Scientist: The target is ferredoxin from Chitinophaga: MAIKDLTKVQKMVFICNGGTCAKGGADENTLALRAHLTKHGMDDEIHTVRTKCMGQCTSGPIIFIHPEGAWYGGVNPEIARDIATQHLLQNTLLKPQLCFPEPDALVLQPVTFSAAKAE

The starting minibinder is: SMSREDFKEMLEFFKELFKDFLKQFKELGVSEKQGRRYFRLFVAAVESMFRAERRNSDLSDEDKKDIYKELKEMFDEMYDEFDKEMKS

Co-folded model of the target and the binder:
Amino acid sequence: MAIKDLTKVQKMVFICNGGTCAKGGADENTLALRAHLTKHGMDDEIHTVRTKCMGQCTSGPIIFIHPEGAWYGGVNPEIARDIATQHLLQNTLLKPQLCFPEPDALVLQPVTFSAAKAE
Amino acid sequence: SMSREDFKEMLEFFKELFKDFLKQFKELGVSEKQGRRYFRLFVAAVESMFRAERRNSDLSDEDKKDIYKELKEMFDEMYDEFDKEMKS
Repeated sequence: MAIKDLTKVQKMVFICNGGTCAKGGADENTLALRAHLTKHGMDDEIHTVRTKCMGQCTSGPIIFIHPEGAWYGGVNPEIARDIATQHLLQNTLLKPQLCFPEPDALVLQPVTFSAAKAE
Repeated sequence: SMSREDFKEMLEFFKELFKDFLKQFKELGVSEKQGRRYFRLFVAAVESMFRAERRNSDLSDEDKKDIYKELKEMFDEMYDEFDKEMKS
């Protein structure tokens, strides 16, 4: 994956594409998330990485976000787009999809987007 | 739940991913300072993932200890390789 200005990256998003998650549609989730990040001008600040099996939640497919430490499960393309807009842009947890940790254990850190257009 | 072999496979994946990032840093002319900022973020993210996996794993205490040692060794190798390649 090509990386341009790494000093602008503020969060990493790991998208599980291991066996069980791949069978559950992880490729579609990757495409949906990345397209939505691009639509909202978030590509410089949010770095997405496809990973092998992470095994965190039995209800895959899984997406993990650092530095928050949030593990989302049961992800489909609509949820992946909501992660982009709610969690990453609007700094708001998708509590129903959060597998780990408990919501009260998370401290969300807002991202400063140089090119983003809030919608 | 992740097995010991799953952890090993994940470690190998992150080693390969790190090598790809380092290659891109060199090709794009990323400064040592800029590259190190991203590298520290990457290490922190991987460590955060492994902490969660340890908590939710049903592996023995001995296996968890061995996995942590392997993770630490991987980070040491990455730091050494980063310094070798980016401090030239």

Colleague: All the structures and outcomes here are computed predictions about the interface, not measurements.

Scientist: The first candidate is Tyr38Ile/Ala52Thr. In the binder's second helix, Tyr38 contacts the target's Leu6, Val9 and Met12 and hydrogen-bonds to its His47. Ala52, in a binder loop, touches the target's Trp71 and Phe100. Is the prediction beneficial, detrimental or neutral?

Colleague: Detrimental, with no reliable docking. Losing the aromatic ring or crowding the loop could each be responsible.

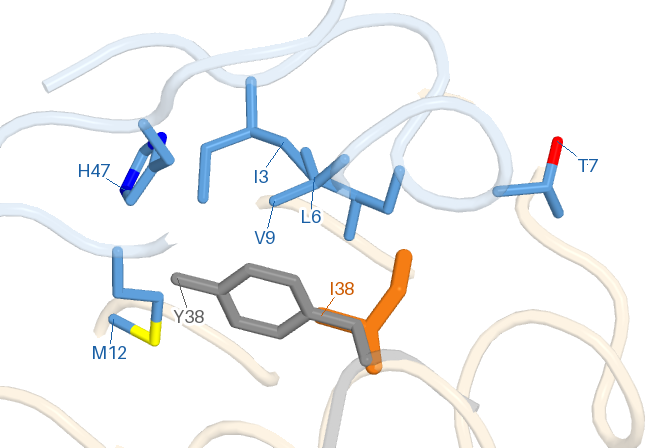
Tyr38Ile overlaid on the earlier pose near target Leu6, Val9, Met12 and His47, with the old side chain gray, the new one orange and target residues blue. The close-ups each come from a single predicted structure, whose polar contacts are dashed; the text goes by what most predictions agree on, which may be fewer bonds.

Scientist: The binder's Ala45, also in the second helix, rests against the target's Met12, Phe14 and His66. What is the predicted effect of Ala45Asp on binding?

Colleague: Negative. The binder finds no convincing position, probably because a charged group is being buried where a methyl fits against largely nonpolar strand residues.

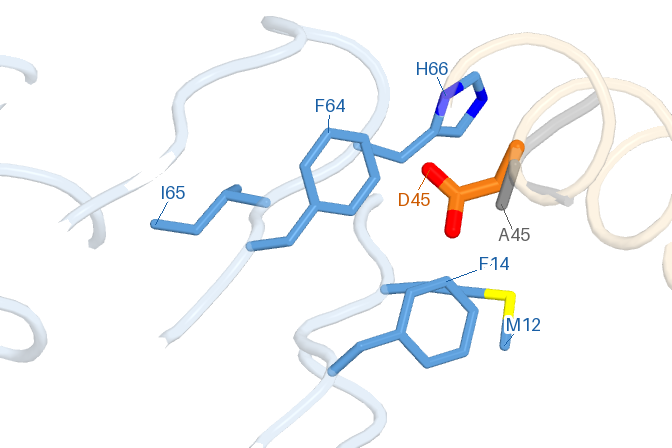
Ala45Asp overlaid on the earlier pose, by target Met12, Phe14 and His66.

Scientist: Consider Arg37Lys/Met49Phe in that helix. Arg37 hydrogen-bonds to the target backbone at Thr7 and Val9, and Met49 nestles among the target's Phe14, Met54, Phe64 and Trp71. Does this raise, lower or preserve predicted binding?

Colleague: It lowers it, leaving the placement uncertain. Lysine may not bridge the backbone as arginine does, or a rigid ring may not fit where methionine bends.

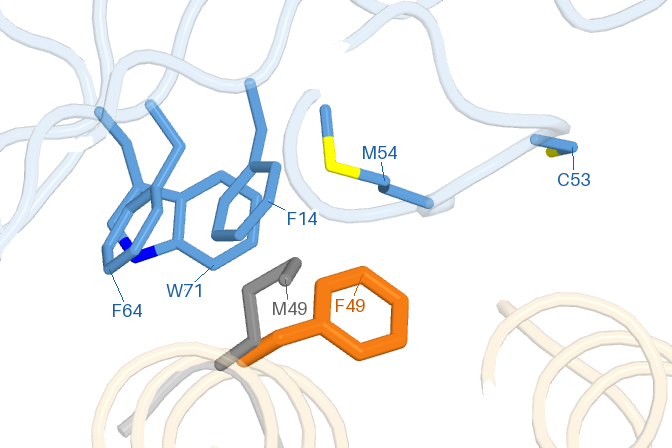
Met49Phe overlaid on the earlier pose, among target Phe14, Met54, Phe64 and Trp71.

Scientist: Tyr38Arg replaces the binder ring beside the target's Leu6, Val9, Met12 and His47. I claim it is predicted to bind about as well as the best design so far, still the starting one. True or false?

Colleague: False; predicted binding is worse, and no dependable pose emerges. A charge likely suits this mostly greasy patch poorly.

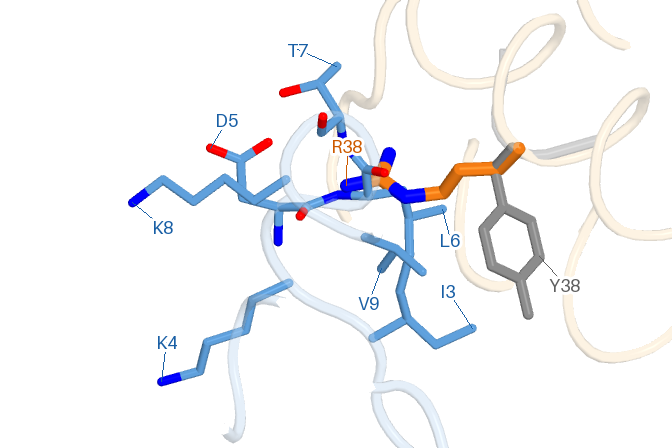
Tyr38Arg overlaid on the earlier pose, near target Leu6, Thr7 and Val9.

Scientist: How would you label Ala45Leu/Glu53Asp? Ala45 faces the target's Met12, Phe14 and His66, while Glu53, in the binder's third helix, touches the target's Gln56.

Colleague: Detrimental in the prediction, without a trustworthy complex. Leucine may be too bulky despite being nonpolar, though the shorter acid at 53 could also matter.

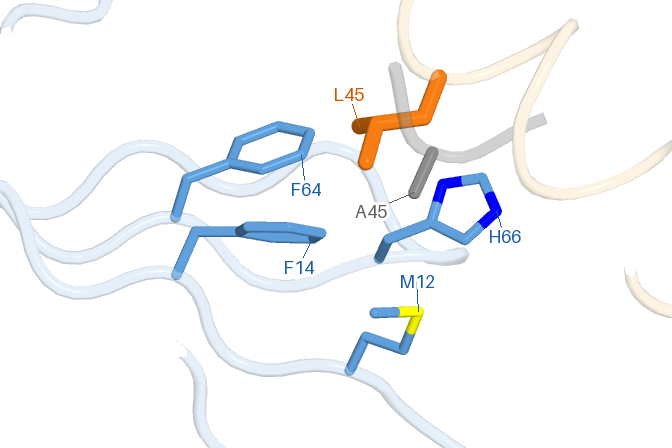
Ala45Leu beside target Met12, Phe14, Phe64 and His66.

Scientist: And the computed effect of Ala44Arg/Ala45Ser? The binder's Ala44 only grazes the target's His66, while Ala45 sits against that residue, Met12 and Phe14.

Colleague: Negative, and the docking is unresolved. Serine is small but may bury a hydroxyl, and the large arginine next door is an equally plausible cause.

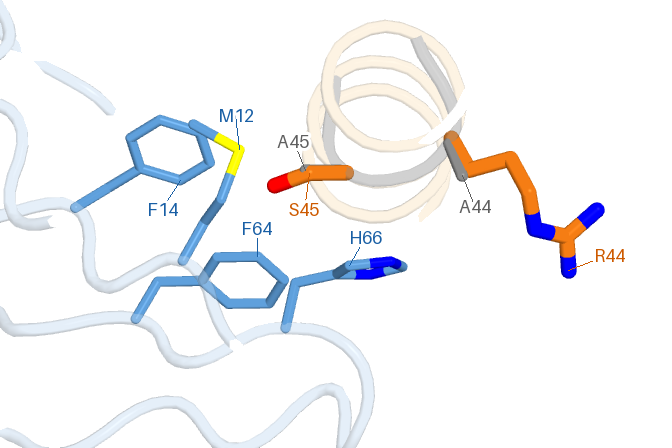
Ala44Arg/Ala45Ser overlaid on the earlier pose, by target Met12, Phe14 and His66.

Scientist: Take Phe21Arg/Ala45Glu. Phe21, in the binder's first helix, brushes the target's His47 and Val49, and Ala45 has the same three partners. Does predicted binding rise, fall or hold?

Colleague: It falls, with no credible arrangement. Glutamate may repeat aspartate's problem, but replacing Phe21 could also disturb the binder's own packing.

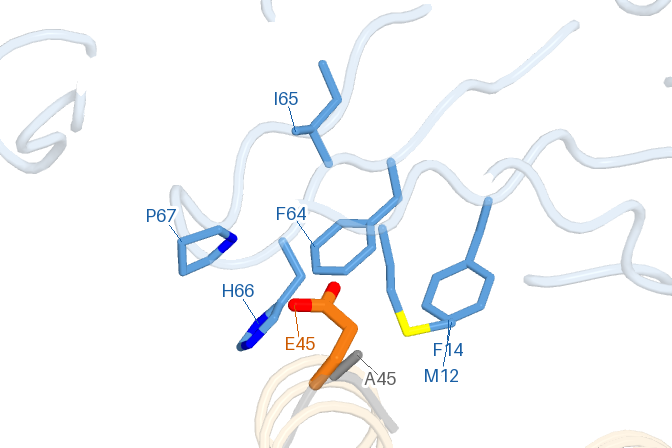
Ala45Glu overlaid on the earlier pose, near target Met12, Phe14, Phe64 and His66.

Scientist: Ala52Arg changes the binder loop residue against the target's Trp71 and Phe100. True or false: predicted binding stays about equal?

Colleague: False; it is predicted to be worse, and the model cannot place the binder with confidence. Arginine can stack on aromatic rings, but perhaps there is too little room here.

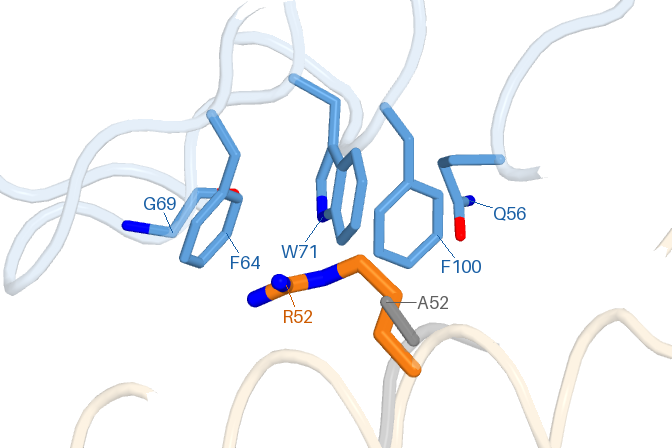
Ala52Arg overlaid on the earlier pose, near target Trp71 and Phe100.

Scientist: In the binder's first helix, Phe25 touches the target's Leu6, and in its third, Arg55 touches the target's Phe100. Which label fits Phe25Leu/Arg55Val?

Colleague: Beneficial, with a large predicted gain, so this becomes the best design so far. Leu25 keeps the Leu6 contact, and Val55 lies against the target's Trp71. The binder's Ser1 gains a backbone hydrogen bond to target Gly55, its Asp6 reaches Cys53, and its Gln24 reaches Leu6. Meanwhile its Met2 loses Gly55 and its Ala52 loses Phe100. The binder seems to settle differently, though this candidate alone cannot apportion the credit.

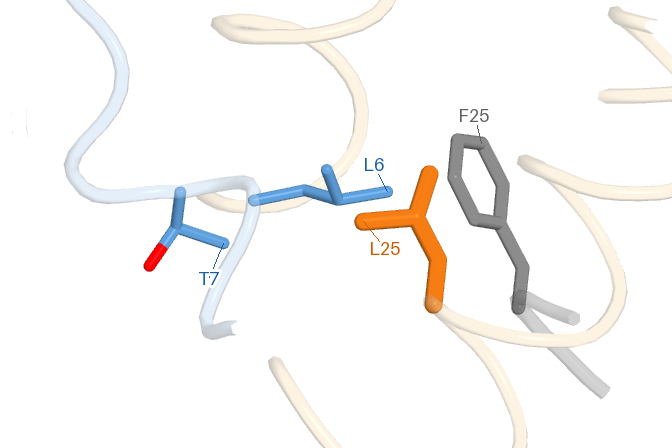
Phe25Leu beside target Leu6 and Thr7.

Scientist: With both edits carried forward, the binder's Leu25 rests on the target's Leu6. What is the predicted effect of Leu25Gln?

Colleague: Strongly negative. Glutamine only skims the target's Leu6 and Thr7. This helical patch apparently wants a hydrophobic partner, which both leucine and phenylalanine supply.

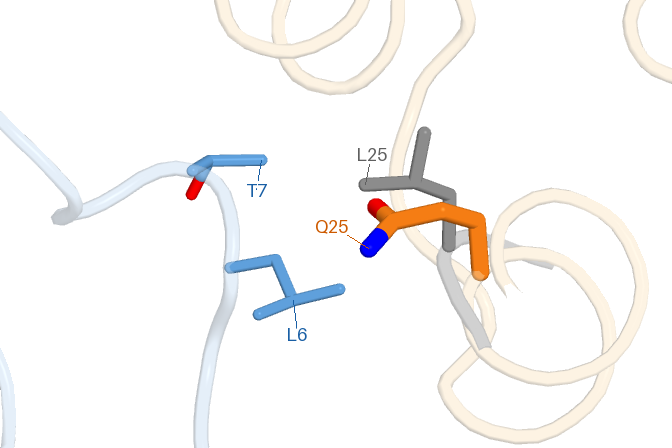
Leu25Gln beside target Leu6 and Thr7.

Scientist: The binder's own Phe14, in its first helix, meets the target's Phe14. Does Phe14Glu raise, lower or preserve predicted binding?

Colleague: It lowers it sharply, and no reliable pose remains. The likely cost is trading ring-to-ring packing for a charge against a nonpolar surface.

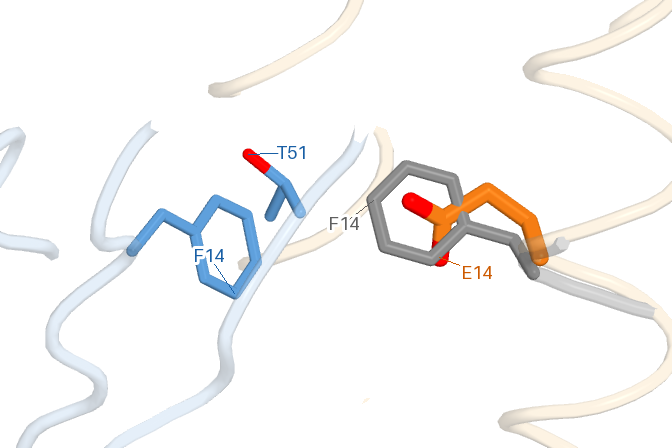
Binder Phe14Glu overlaid on the earlier pose, near target Phe14 and Thr51.

Scientist: Val55Arg restores arginine where the binder's valine touches the target's Trp71. My claim is that predicted binding matches the best design so far.

Colleague: False; it is predicted to be far worse. Arginine holds no stable contact with the target. Since Leu25 is still present, this suggests that Val55 supplies much of the earlier gain, probably by setting a compact nonpolar group against the tryptophan.

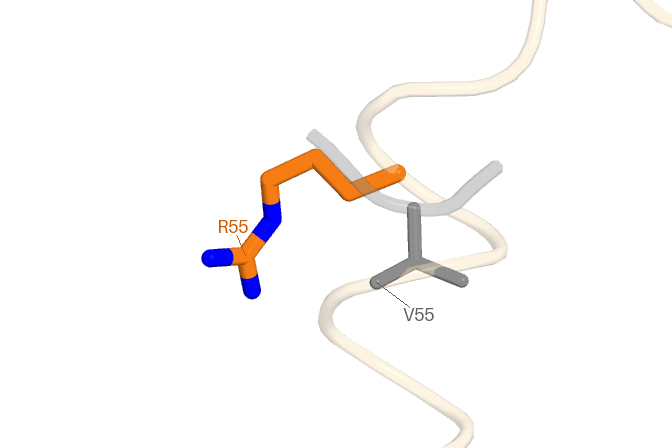
Val55Arg with the old binder laid onto the new pose and no target residue close enough to draw.

Scientist: Met10, in the binder's first helix, now touches the target's Thr51, Lys52 and Met54. Is Met10Gln beneficial, detrimental or neutral?

Colleague: Beneficial by prediction, and it joins the best design so far. Glutamine packs against the target's Lys52 and hydrogen-bonds to the backbone of Lys52 and Cys53. Its amide likely satisfies polar groups in that loop that methionine cannot. The binder's Phe14 also gains target Thr51, while its Tyr38 picks up target Met12 and its Phe42 loses it.

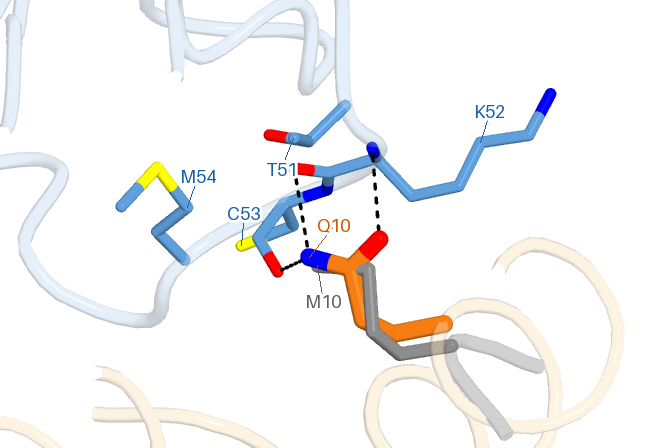
Met10Gln beside target Thr51, Lys52, Cys53 and Met54.

Scientist: Further along that helix, Leu17 lies on the target's Val49. What is predicted for Leu17Asn?

Colleague: Negative. Asparagine hardly reaches Val49, and the binder's Leu28 loses contact with the target's Asp5. An amide presumably gains little opposite a hydrocarbon side chain.

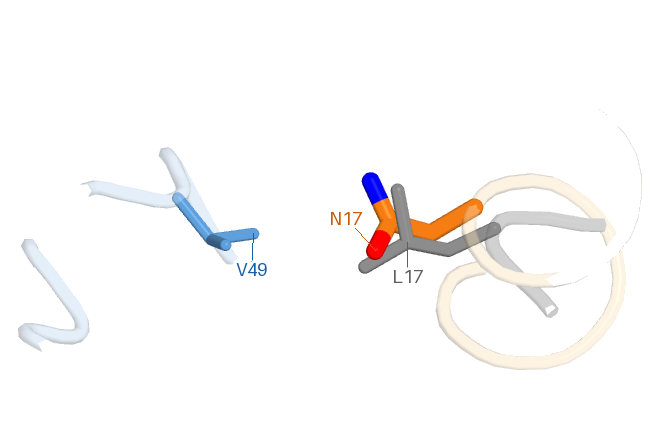
Leu17Asn beside target Val49.

Scientist: Consider Phe13Ile, in the same binder helix. Phe13 spans the target's Val49, Thr51 and Lys52. Does predicted binding go up, go down or hold?

Colleague: It drops steeply. Isoleucine keeps only Lys52, and the binder's Phe21 loses the target's His47. Hydrophobicity alone seems insufficient, and the ring's breadth is probably needed to cover the strand.

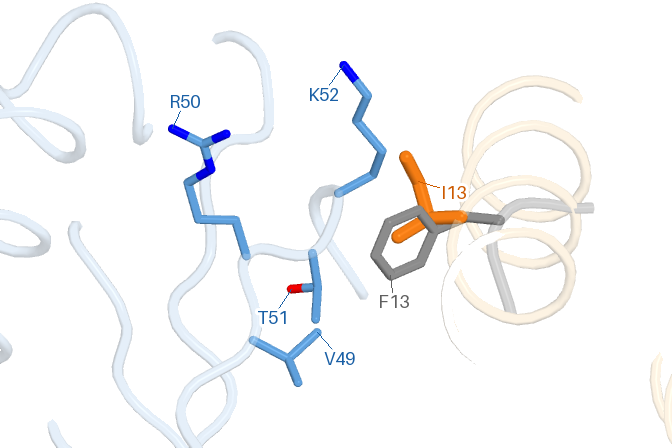
Phe13Ile near target Val49, Thr51 and Lys52.

Scientist: Tyr38Phe removes the hydroxyl from the binder residue that touches the target's Leu6, Val9 and Met12 and hydrogen-bonds to its His47. True or false: predicted binding is about unchanged?

Colleague: False; it is predicted to bind better, and the edit is kept. Phe38 retains Leu6 and Val9 but loses Met12 and the hydrogen bond, while the binder's Phe21 now reaches Met12. The contacts don't fully explain the gain. Alongside the arginine and the paired isoleucine edits, it suggests that the ring matters more than the hydroxyl.

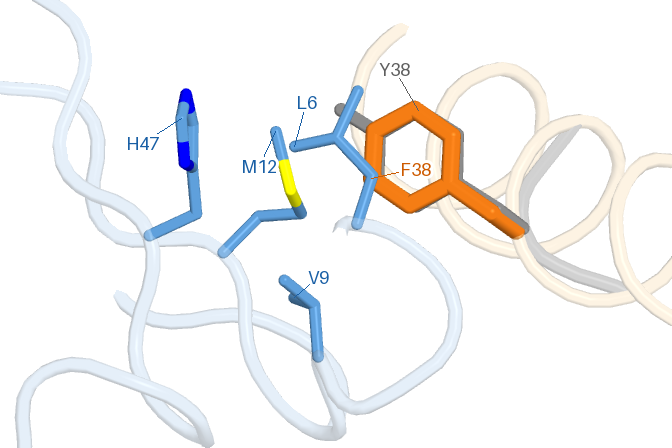
Tyr38Phe among target Leu6, Val9, Met12 and His47.

Scientist: Which design is best overall?

Colleague: The one carrying Met10Gln/Phe25Leu/Tyr38Phe/Arg55Val, which has a confidently modelled interface and is predicted to bind far better than the start: SMSREDFKEQLEFFKELFKDFLKQLKELGVSEKQGRRFFRLFVAAVESMFRAERVNSDLSDEDKKDIYKELKEMFDEMYDEFDKEMKS

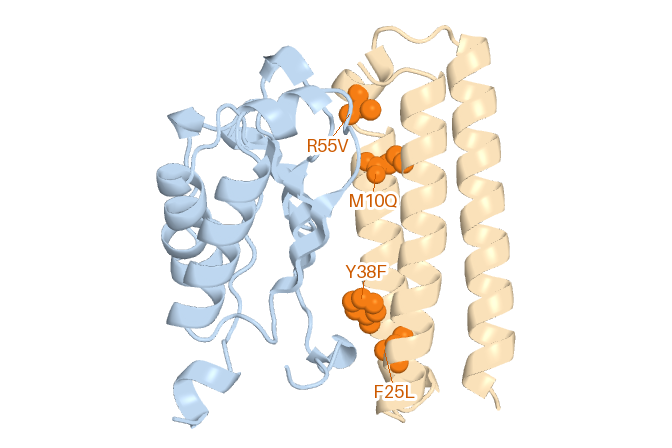
The final complex, with the target pale blue, the binder pale orange and side chains that differ from the start as orange spheres.

Scientist: So what does this target want from a binder?

Colleague: The predictions favor a mostly hydrophobic face with closely matched shapes. That means aromatic rings at binder positions 13 and 14, over the target's Val49, Thr51 and Phe14, and phenylalanine at 38 against its Leu6 and Val9. Leucines at binder positions 17 and 25 suit the target's Val49 and Leu6, and valine at 55 suits its Trp71. Alanine remains the best choice seen at 45 and 52, where space looks tight.

Polar groups are favored where they can meet the target's backbone, as the binder's Gln10 does at Lys52 and Cys53. The binder's Arg37 makes similar bonds and its Met49 fills an aromatic pocket, so both look worth keeping, though they are only changed together. The predictions argue against charges at binder positions 14, 38, 45, 52 and 55, amides at 17 and 25, and swapping the ring at 13 for isoleucine.